# Shaping a nanobody against a single-stranded DNA-binding protein

A lone tryptophan stands out among the lysines, glutamines and other residues of this mostly β-strand site. It belongs to our target, a single-stranded DNA-binding protein from Erysipelotrichaceae (possibly just one domain of it), and the binder is a 116-residue nanobody. All structures and outcomes here come from computation, and none from experiment.

Target sequence: MINYMMLEGRLINDPQPIKLEKNLKLQFQLEFNYFGNKTGVINCSVWNEKAKELTYLEKGMKIVAAGSLVPLEWDNKKTGLKSHGHEFRITDARKID

Starting nanobody: QVQLQESGGGLVQAGGSLRLSCVASGRYANVDEVVWFRQAPGKERKFVAAIVGDRTNFAESVKGRFTISRDNAKNTVHLQMNSLKPEDTAVYYCHSEDPYLKIEYWGKGTQVTVSS

Modelled complex:
Amino acid sequence: MINYMMLEGRLINDPQPIKLEKNLKLQFQLEFNYFGNKTGVINCSVWNEKAKELTYLEKGMKIVAAGSLVPLEWDNKKTGLKSHGHEFRITDARKID
Amino acid sequence: QVQLQESGGGLVQAGGSLRLSCVASGRYANVDEVVWFRQAPGKERKFVAAIVGDRTNFAESVKGRFTISRDNAKNTVHLQMNSLKPEDTAVYYCHSEDPYLKIEYWGKGTQVTVSS
């Protein structure tokens, strides 16, 4: 079963580094186009050595990225319900433009 | 980035009904998770109802009287309030959150007044 995704997108925020025990996570959101001229946003993460390589990225930069789609779930105390989302876990990326 | 706007408030007699709307606008606005709160004069803001995906949750004081629905095409959530009581008098706020960035969005509120 394949779980692979590739997107060209633009960062809509500066990446946020998060230190987690032995791991480094870099977190940001990408804007991407679909169906020609429609836009969407996806939550992105990059880990460890690849995260260190990508700390130079800034809001507004365009990248092409590849990785996998990871579901997220958490309890939301304001709603009293479980929230669901997704994260693009990037394993390869390069700046374009 | 996201703006929320409530509408549909007003004055109604006890036992009546009102339908509130919360419209999300702005870049990447959505209504996937929306919460209604209300605040009576001099009181704390209190939870009323929430919609997350196709699931809903209601405060005990409004269960059976209020329902909540979503219109994704219009980026709108509706709160249908039936069998209104004077105790329901409050400013009603819609609320949404970007769960990844932890950014909260609040509307400016709409007044609901239920007369006896």
């Amino acid at each position: 079963m394949i779980n692979y995704m590739m997107l060209e997108g633009r960062l809509i925020n500066d990446p946020q580094p998060i230190k987690l025990e032995k791991n480094l996570k870099l977190q940001f959101q990408l804007e991407f186009n679909y169906f020609g001229n429609k836009t969407g946003v996806i939550n992105c993460s990059v880990w460890n050595e690849k995260a260190k390589e990508l700390t130079y990225l800034e809001k507004g930069m365009k990248i092409v990225a590849a990785g996998s789609l990871v579901p997220l779930e958490w309890d939301n105390k304001k709603t009293g319900l479980k929230s669901h989302g997704h994260e693009f876990r990037i394993t390869d990326a390069r700046k374009i433009d | 980035q996201v703006q929320l706007q409530e509408s549909g408030g007003g004055l109604v007699q006890a036992g009546g009904s009102l339908r509130l709307s919360c419209v999300a606008s702005g870049r990447y606005a959505n209504v996937d998770e929306v919460v209604w709160f209300r605040q009576a004069p001099g009181k704390e803001r209190k939870f009323v109802a929430a919609i997350v995906g196709d699931r809903t949750n209601f405060a005990e004081s409004v269960k059976g009287r209020f329902t909540i629905s979503r219109d994704n095409a219009k980026n709108t959530v509706h709160l249908q309030m039936n069998s209104l009581k004077p105790e329901d008098t409050a400013v009603y706020y819609c609320h949404s959150e970007d769960p990844y960035l932890k950014i909260e969005y609040w509307g400016k509120g709409t007044q609901v007044t239920v007369s006896s």

Numbering runs sequentially along each chain and follows no antibody scheme. Each design is built on and compared with the current lead, initially the starting nanobody.

## 1. What does P99->I do?

In the binder's CDR3 loop, P99 rests against that tryptophan, the target's W74.

Result: The design ranks about the same, so the lead stands. Isoleucine also leans on W74, suggesting that either nonpolar side chain can cover the ring. Elsewhere, binder E33 loses its hydrogen bond to target N76.

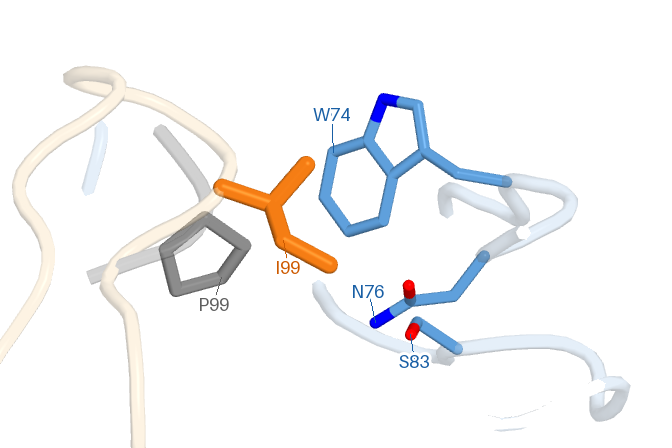
P99->I with target W74, N76 and S83; in close-ups the old side chain is gray, the new one orange and target residues blue. Only one of the repeated predictions is pictured each time, with dashes for its possible hydrogen bonds; only those that persist from model to model count as bonds in the text.

## 2. How does D98->N fare?

The binder's D98, also in CDR3, hydrogen-bonds to target Q29. Asparagine keeps the shape but drops the charge.

Result: Predicted binding is essentially unchanged, and D98 stays. N98 only grazes Q29, so neither the charge nor the hydrogen bond seems essential in this setting.

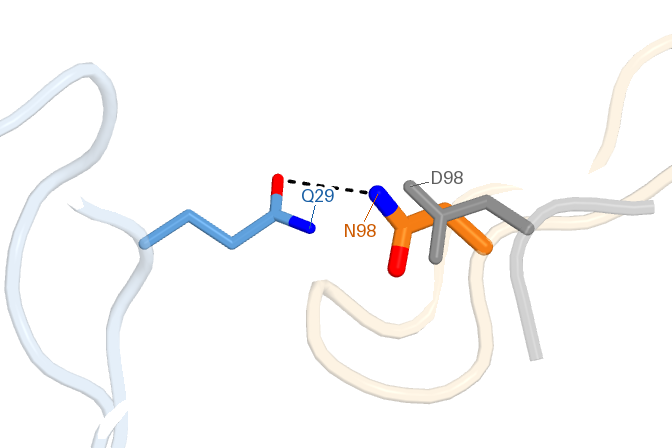
D98->N with target Q29.

## 3. What happens with L101->G?

CDR3's L101 lies against target Q29, and glycine removes its side chain.

Result: This is a poorer predicted binder and is set aside. The model cannot place it reliably. Glycine probably gives up useful packing while making the loop floppier.

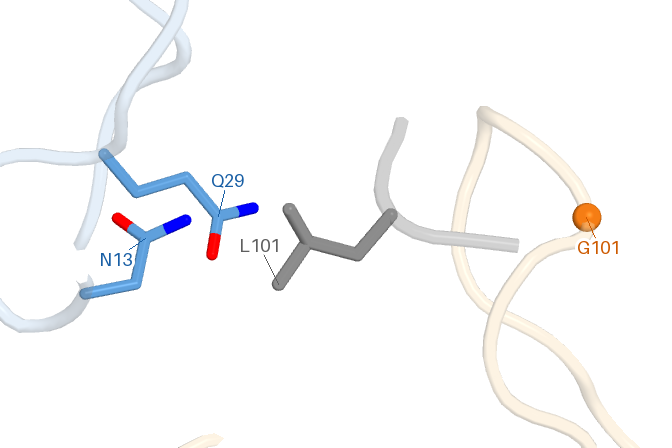
L101->G, with the variant laid onto the earlier design's pose, beside target N13 and Q29.

## 4. What comes of Y100->F?

Y100 in CDR3 nestles among target Q27, Q29, N43 and L72. Its side chain hydrogen-bonds to E87 and the C44 backbone, and its own backbone bonds to Q27.

Result: The ranking hardly moves, so tyrosine stays. F100 keeps the backbone bond and sits against Q27, N43 and C44, but lacks the hydroxyl's hydrogen bonds. Binder E33 again lets go of N76. The ring appears to matter more than the hydroxyl.

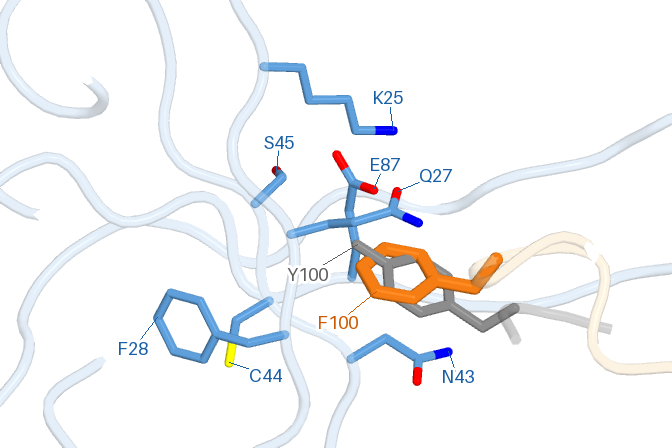
Y100->F with target Q27, N43, C44, E87 and their neighbors.

## 5. How about L101->M?

This replacement trades the binder's branched leucine, which touches target Q29, for a longer, more flexible chain.

Result: Methionine is predicted to boost binding, and this design becomes the current lead. M101 spreads across target Q16, Q27, F28 and Q29, and its backbone hydrogen-bonds to Q16. Binder F37 gains contact with K78 and Y100 with E87, while the E33 bond to N76 goes. Given glycine's showing, nonpolar reach along the strands is a likely explanation.

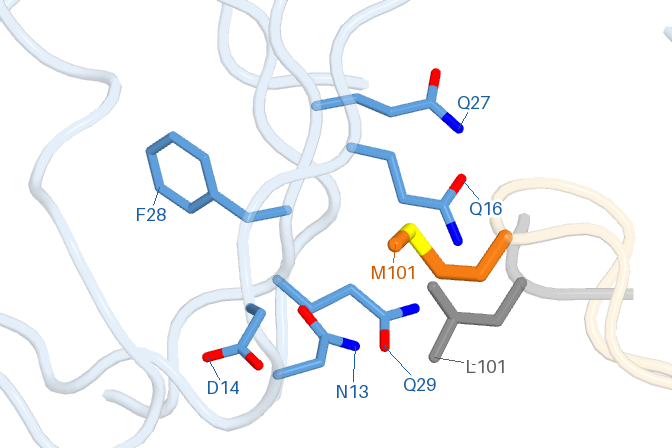
L101->M with target Q16, Q27, F28, Q29 and nearby residues.

## 6. What does E33->D change?

E33, in the binder's CDR1, presses against target S83 and hydrogen-bonds to it. Aspartate is one carbon shorter.

Result: The design ranks worse and is dropped. D33 keeps the hydrogen bond but not the packing, and binder Y100 loses its backbone bond to Q27. In this setting, the shorter reach may disturb how the nanobody sits.

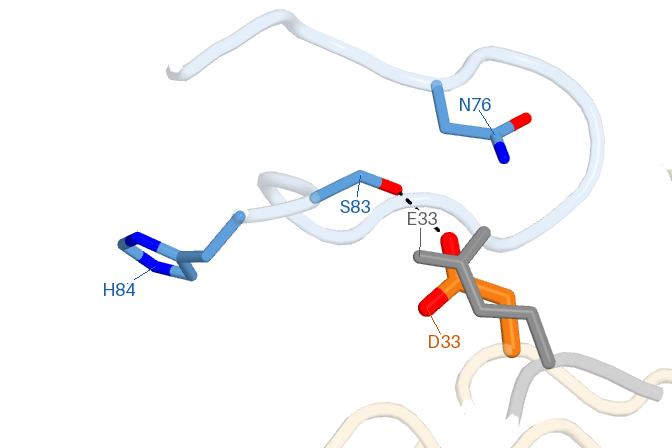
E33->D with target N76, S83 and H84.

## 7. Where does Y28->T lead?

CDR1's Y28 covers target I12, E31, T39, G40 and V41, with hydrogen bonds to E31 and T39. Threonine offers a hydroxyl on a much smaller frame.

Result: By the model, this design is far less likely to bind, so Y28 stays. No dependable pose emerges. Threonine is probably too short to cover the patch.

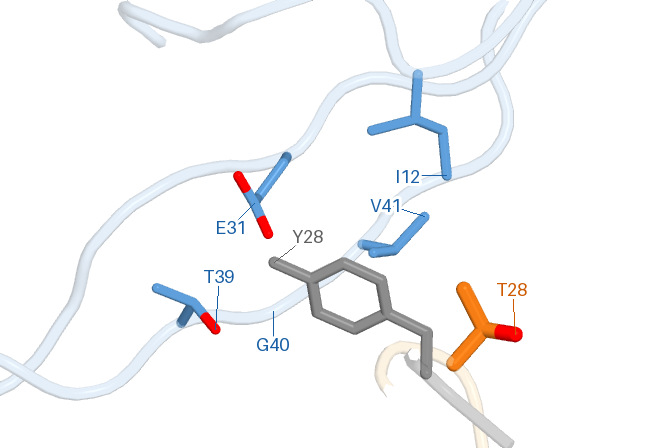
Y28->T with target I12, E31, T39, G40 and V41.

## 8. What about Y28->G?

Here the same binder tyrosine, lying over target I12, E31 and T39 through V41, loses its whole side chain.

Result: Glycine is predicted to diminish binding sharply and is discarded. The placement is again uncertain. Both small residues point to a need for a broad, flat side chain here.

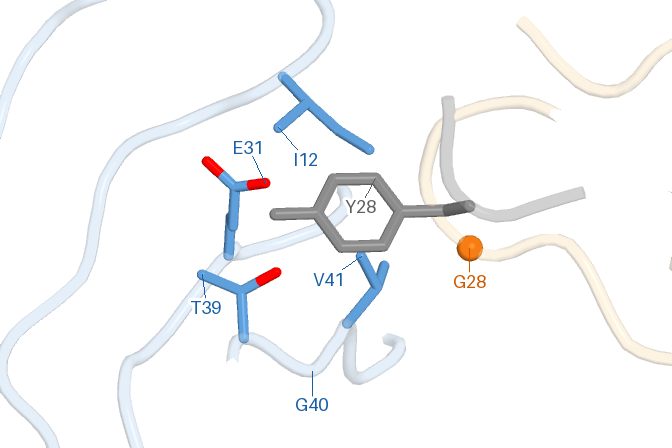
Y28->G with target I12, E31, T39, G40 and V41.

## 9. How does D98->T play out?

Binder D98, the hydrogen-bond partner of target Q29, becomes a polar residue that branches next to the backbone.

Result: It ranks far worse, with no trustworthy pose, and the lead holds. Since asparagine was tolerated earlier, lost charge is an unlikely explanation by itself. Threonine's branching may distort CDR3.

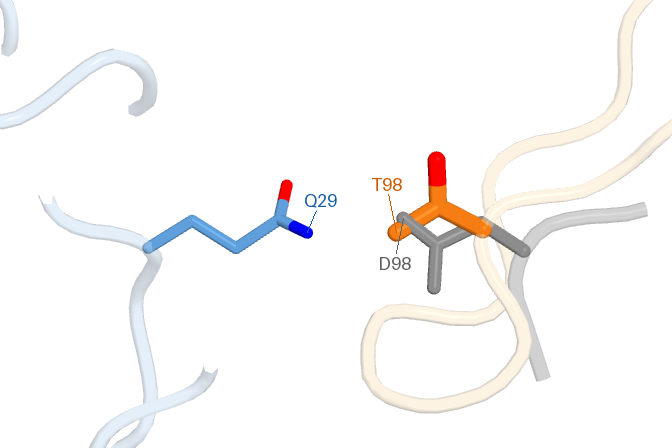
D98->T with target Q29.

## 10. What follows from E104->D?

E104 in CDR3 forms a salt bridge with K78, on a target loop. The replacement shortens the acid.

Result: The model finds this design less likely to bind, so E104 remains. The salt bridge survives, and binder H95 and E97 gain hydrogen bonds to K78 and N76, respectively. However, binder E33 loses its packing against S83, as does F37 against K78. These mixed changes do not clearly explain the outcome.

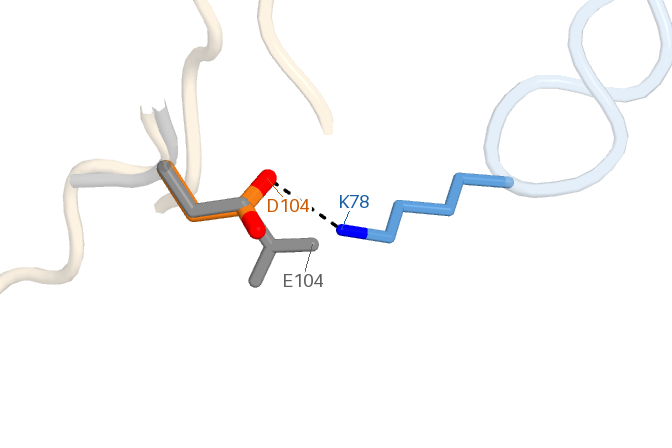
E104->D with target K78.

## 11. What do R27->N, Y100->Q and K102->L do together?

In the binder, CDR1's R27 forms a salt bridge with target E31, and CDR3's K102 just brushes W74. Y100 now sits among target Q27, N43, C44, L72, W74 and E87.

Result: The combination is a much poorer predicted binder and goes no further. Its pose is unresolved. Losing the salt bridge or the ring could be responsible, but the replacements cannot be judged separately.

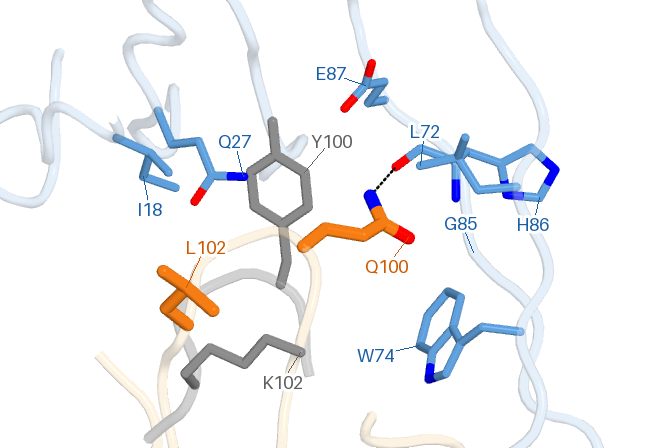
Y100->Q and K102->L with target residues including Q27, L72, W74 and E87.

## 12. What happens with Y28->H?

Histidine puts a smaller, more polar ring where the binder's tyrosine meets target I12, E31, T39, G40 and V41.

Result: This design ranks better and takes over as the current lead. H28 still hydrogen-bonds to E31 and covers E31 and T39 through V41, though the I12 contact and the bond to T39 disappear. It retains the flat face that threonine and glycine lack. The contacts do not show why it beats tyrosine.

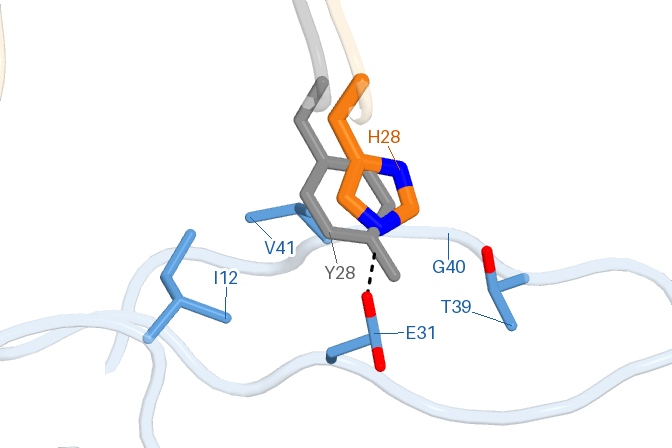
Y28->H with target I12, E31, T39, G40 and V41.

## 13. How do E33->D, V35->T and R55->E combine?

Binder E33 bonds to and lies against target S83, while V35, also in CDR1, only skims T79. CDR2's R55 leans on L81 and hydrogen-bonds to the K82 backbone.

Result: Together they are predicted to boost binding, and all three enter the current lead. D33 keeps the S83 bond, T35 settles against T79, and E55 scarcely reaches L81. Binder F47 and E97 lose contacts with K78, and V52 with T79.

A closer fit at T79 might help, as might extra negative charge near a lysine-rich stretch, but no replacement can take individual credit. E33->D ranked worse alone on an earlier lead, so its partners may offset it.

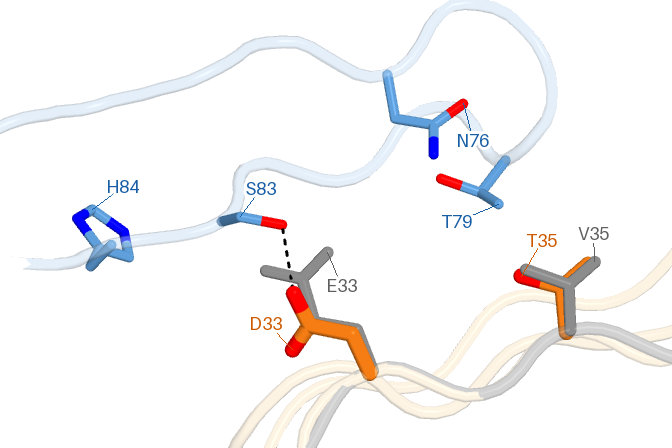
E33->D and V35->T with target N76, T79, S83 and H84.

## 14. What comes of T35->V, D98->N and M101->L?

Binder T35 touches target T79, D98 bonds to Q29, and M101 lies across Q16, F28 and Q29. Positions 35 and 101 return to their starting residues.

Result: The design ranks far worse, lacks a convincing pose and is not kept. Giving up methionine's reach plausibly contributes, but the share of each replacement is unknown, even for the previously neutral D98->N.

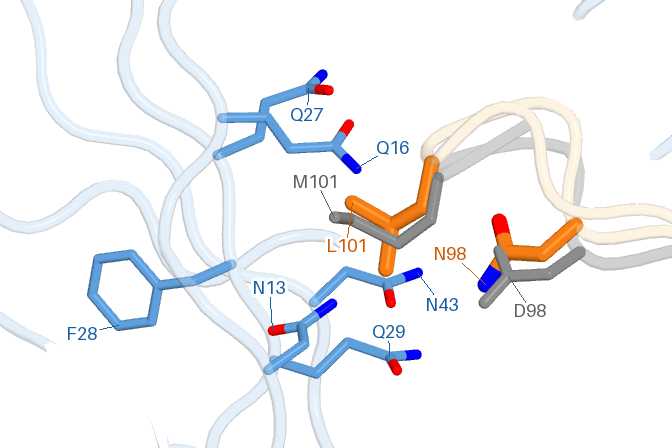
M101->L and D98->N with target residues including Q16, F28 and Q29.

## 15. What does A50->V do?

A50 in CDR2 sits against target T79. Valine adds two methyl groups.

Result: Predicted binding is greatly diminished, so alanine stays. V50 meets K78 instead, binder D33 and T35 switch from S83 and T79 to K78, and V52 picks up T79. Binder F37 loses K78. The extra bulk seems to force a different seating of the target loop.

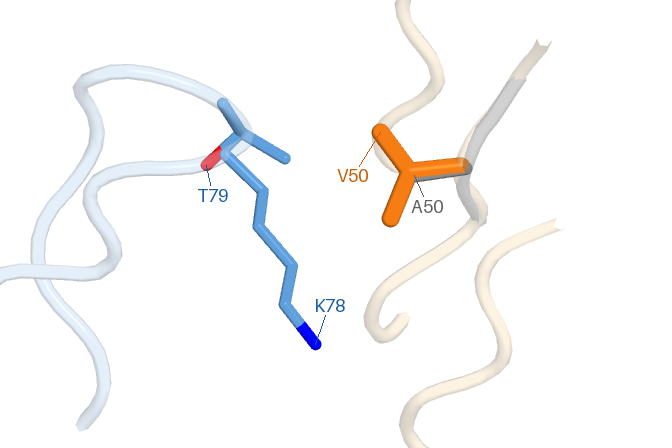
A50->V, with the old binder laid onto the new pose, beside target K78 and T79.

## 16. How do R27->K, P99->N and Y100->L fare?

Binder R27 pairs with target E31, P99 rests on W74, and Y100 reaches from Q27 and C44 to W74 and E87.

Result: This variant is far less likely to bind, by the model, and the lead is unchanged. Its position cannot be pinned down. As in design 11, both R27 and the ring at 100 are gone, so either is a suspect, as is a polar residue facing W74.

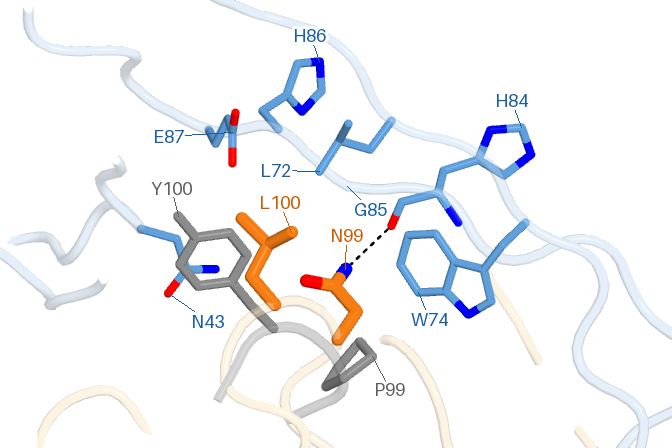
Y100->L and P99->N with target residues including N43, L72, W74 and E87.

## 17. What does Y100->F do in this setting?

In the current lead, binder Y100 touches target Q27, N43, C44, L72, W74 and E87, with its side chain bonded to E87 and the C44 backbone.

Result: The two rank about level, and tyrosine is retained. F100 loses E87 and the C44 hydrogen bond, but keeps the remaining packing and the backbone bond to Q27. Once more, the hydroxyl looks optional.

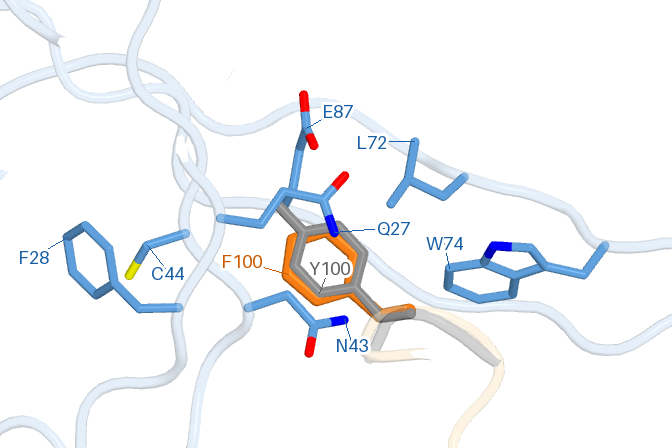
Y100->F with target Q27, F28, N43, C44, L72, W74 and E87.

## What this target wants

The best overall is design 13, carrying Y28->H, E33->D, V35->T, R55->E and L101->M. It ranks far better than the start, though its predicted interface is only moderately confident.

Final nanobody: QVQLQESGGGLVQAGGSLRLSCVASGRHANVDDVTWFRQAPGKERKFVAAIVGDETNFAESVKGRFTISRDNAKNTVHLQMNSLKPEDTAVYYCHSEDPYMKIEYWGKGTQVTVSS

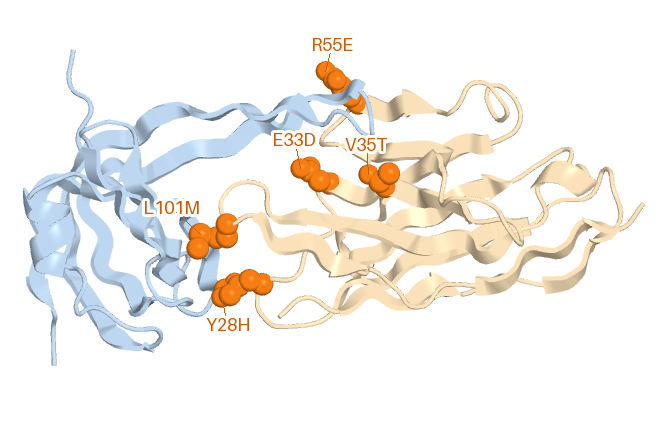
The final complex, with the target pale blue, the binder pale orange and side chains that differ from the start as orange spheres.

In CDR3, the predictions favor methionine at 101, across target Q16, F28 and Q29, and an aromatic ring at 100, among Q27, N43, L72 and W74. Proline or isoleucine at 99 can cover W74, and aspartate at 98 suits Q29, with asparagine tolerated as a lone change.

In CDR1, they favor a ring at 28, preferably histidine, over target E31 and T39 through V41. R27 pairs with E31 and seems prudent to keep, though it is never replaced alone. Around the target's K78 to S83 stretch, they favor a small residue at 50, with D33, T35 and E55 supported only as a set.

The predictions argue against small residues at 28, glycine at 101, threonine at 98, valine at 50, and shortening the acid at 33 or 104 in isolation.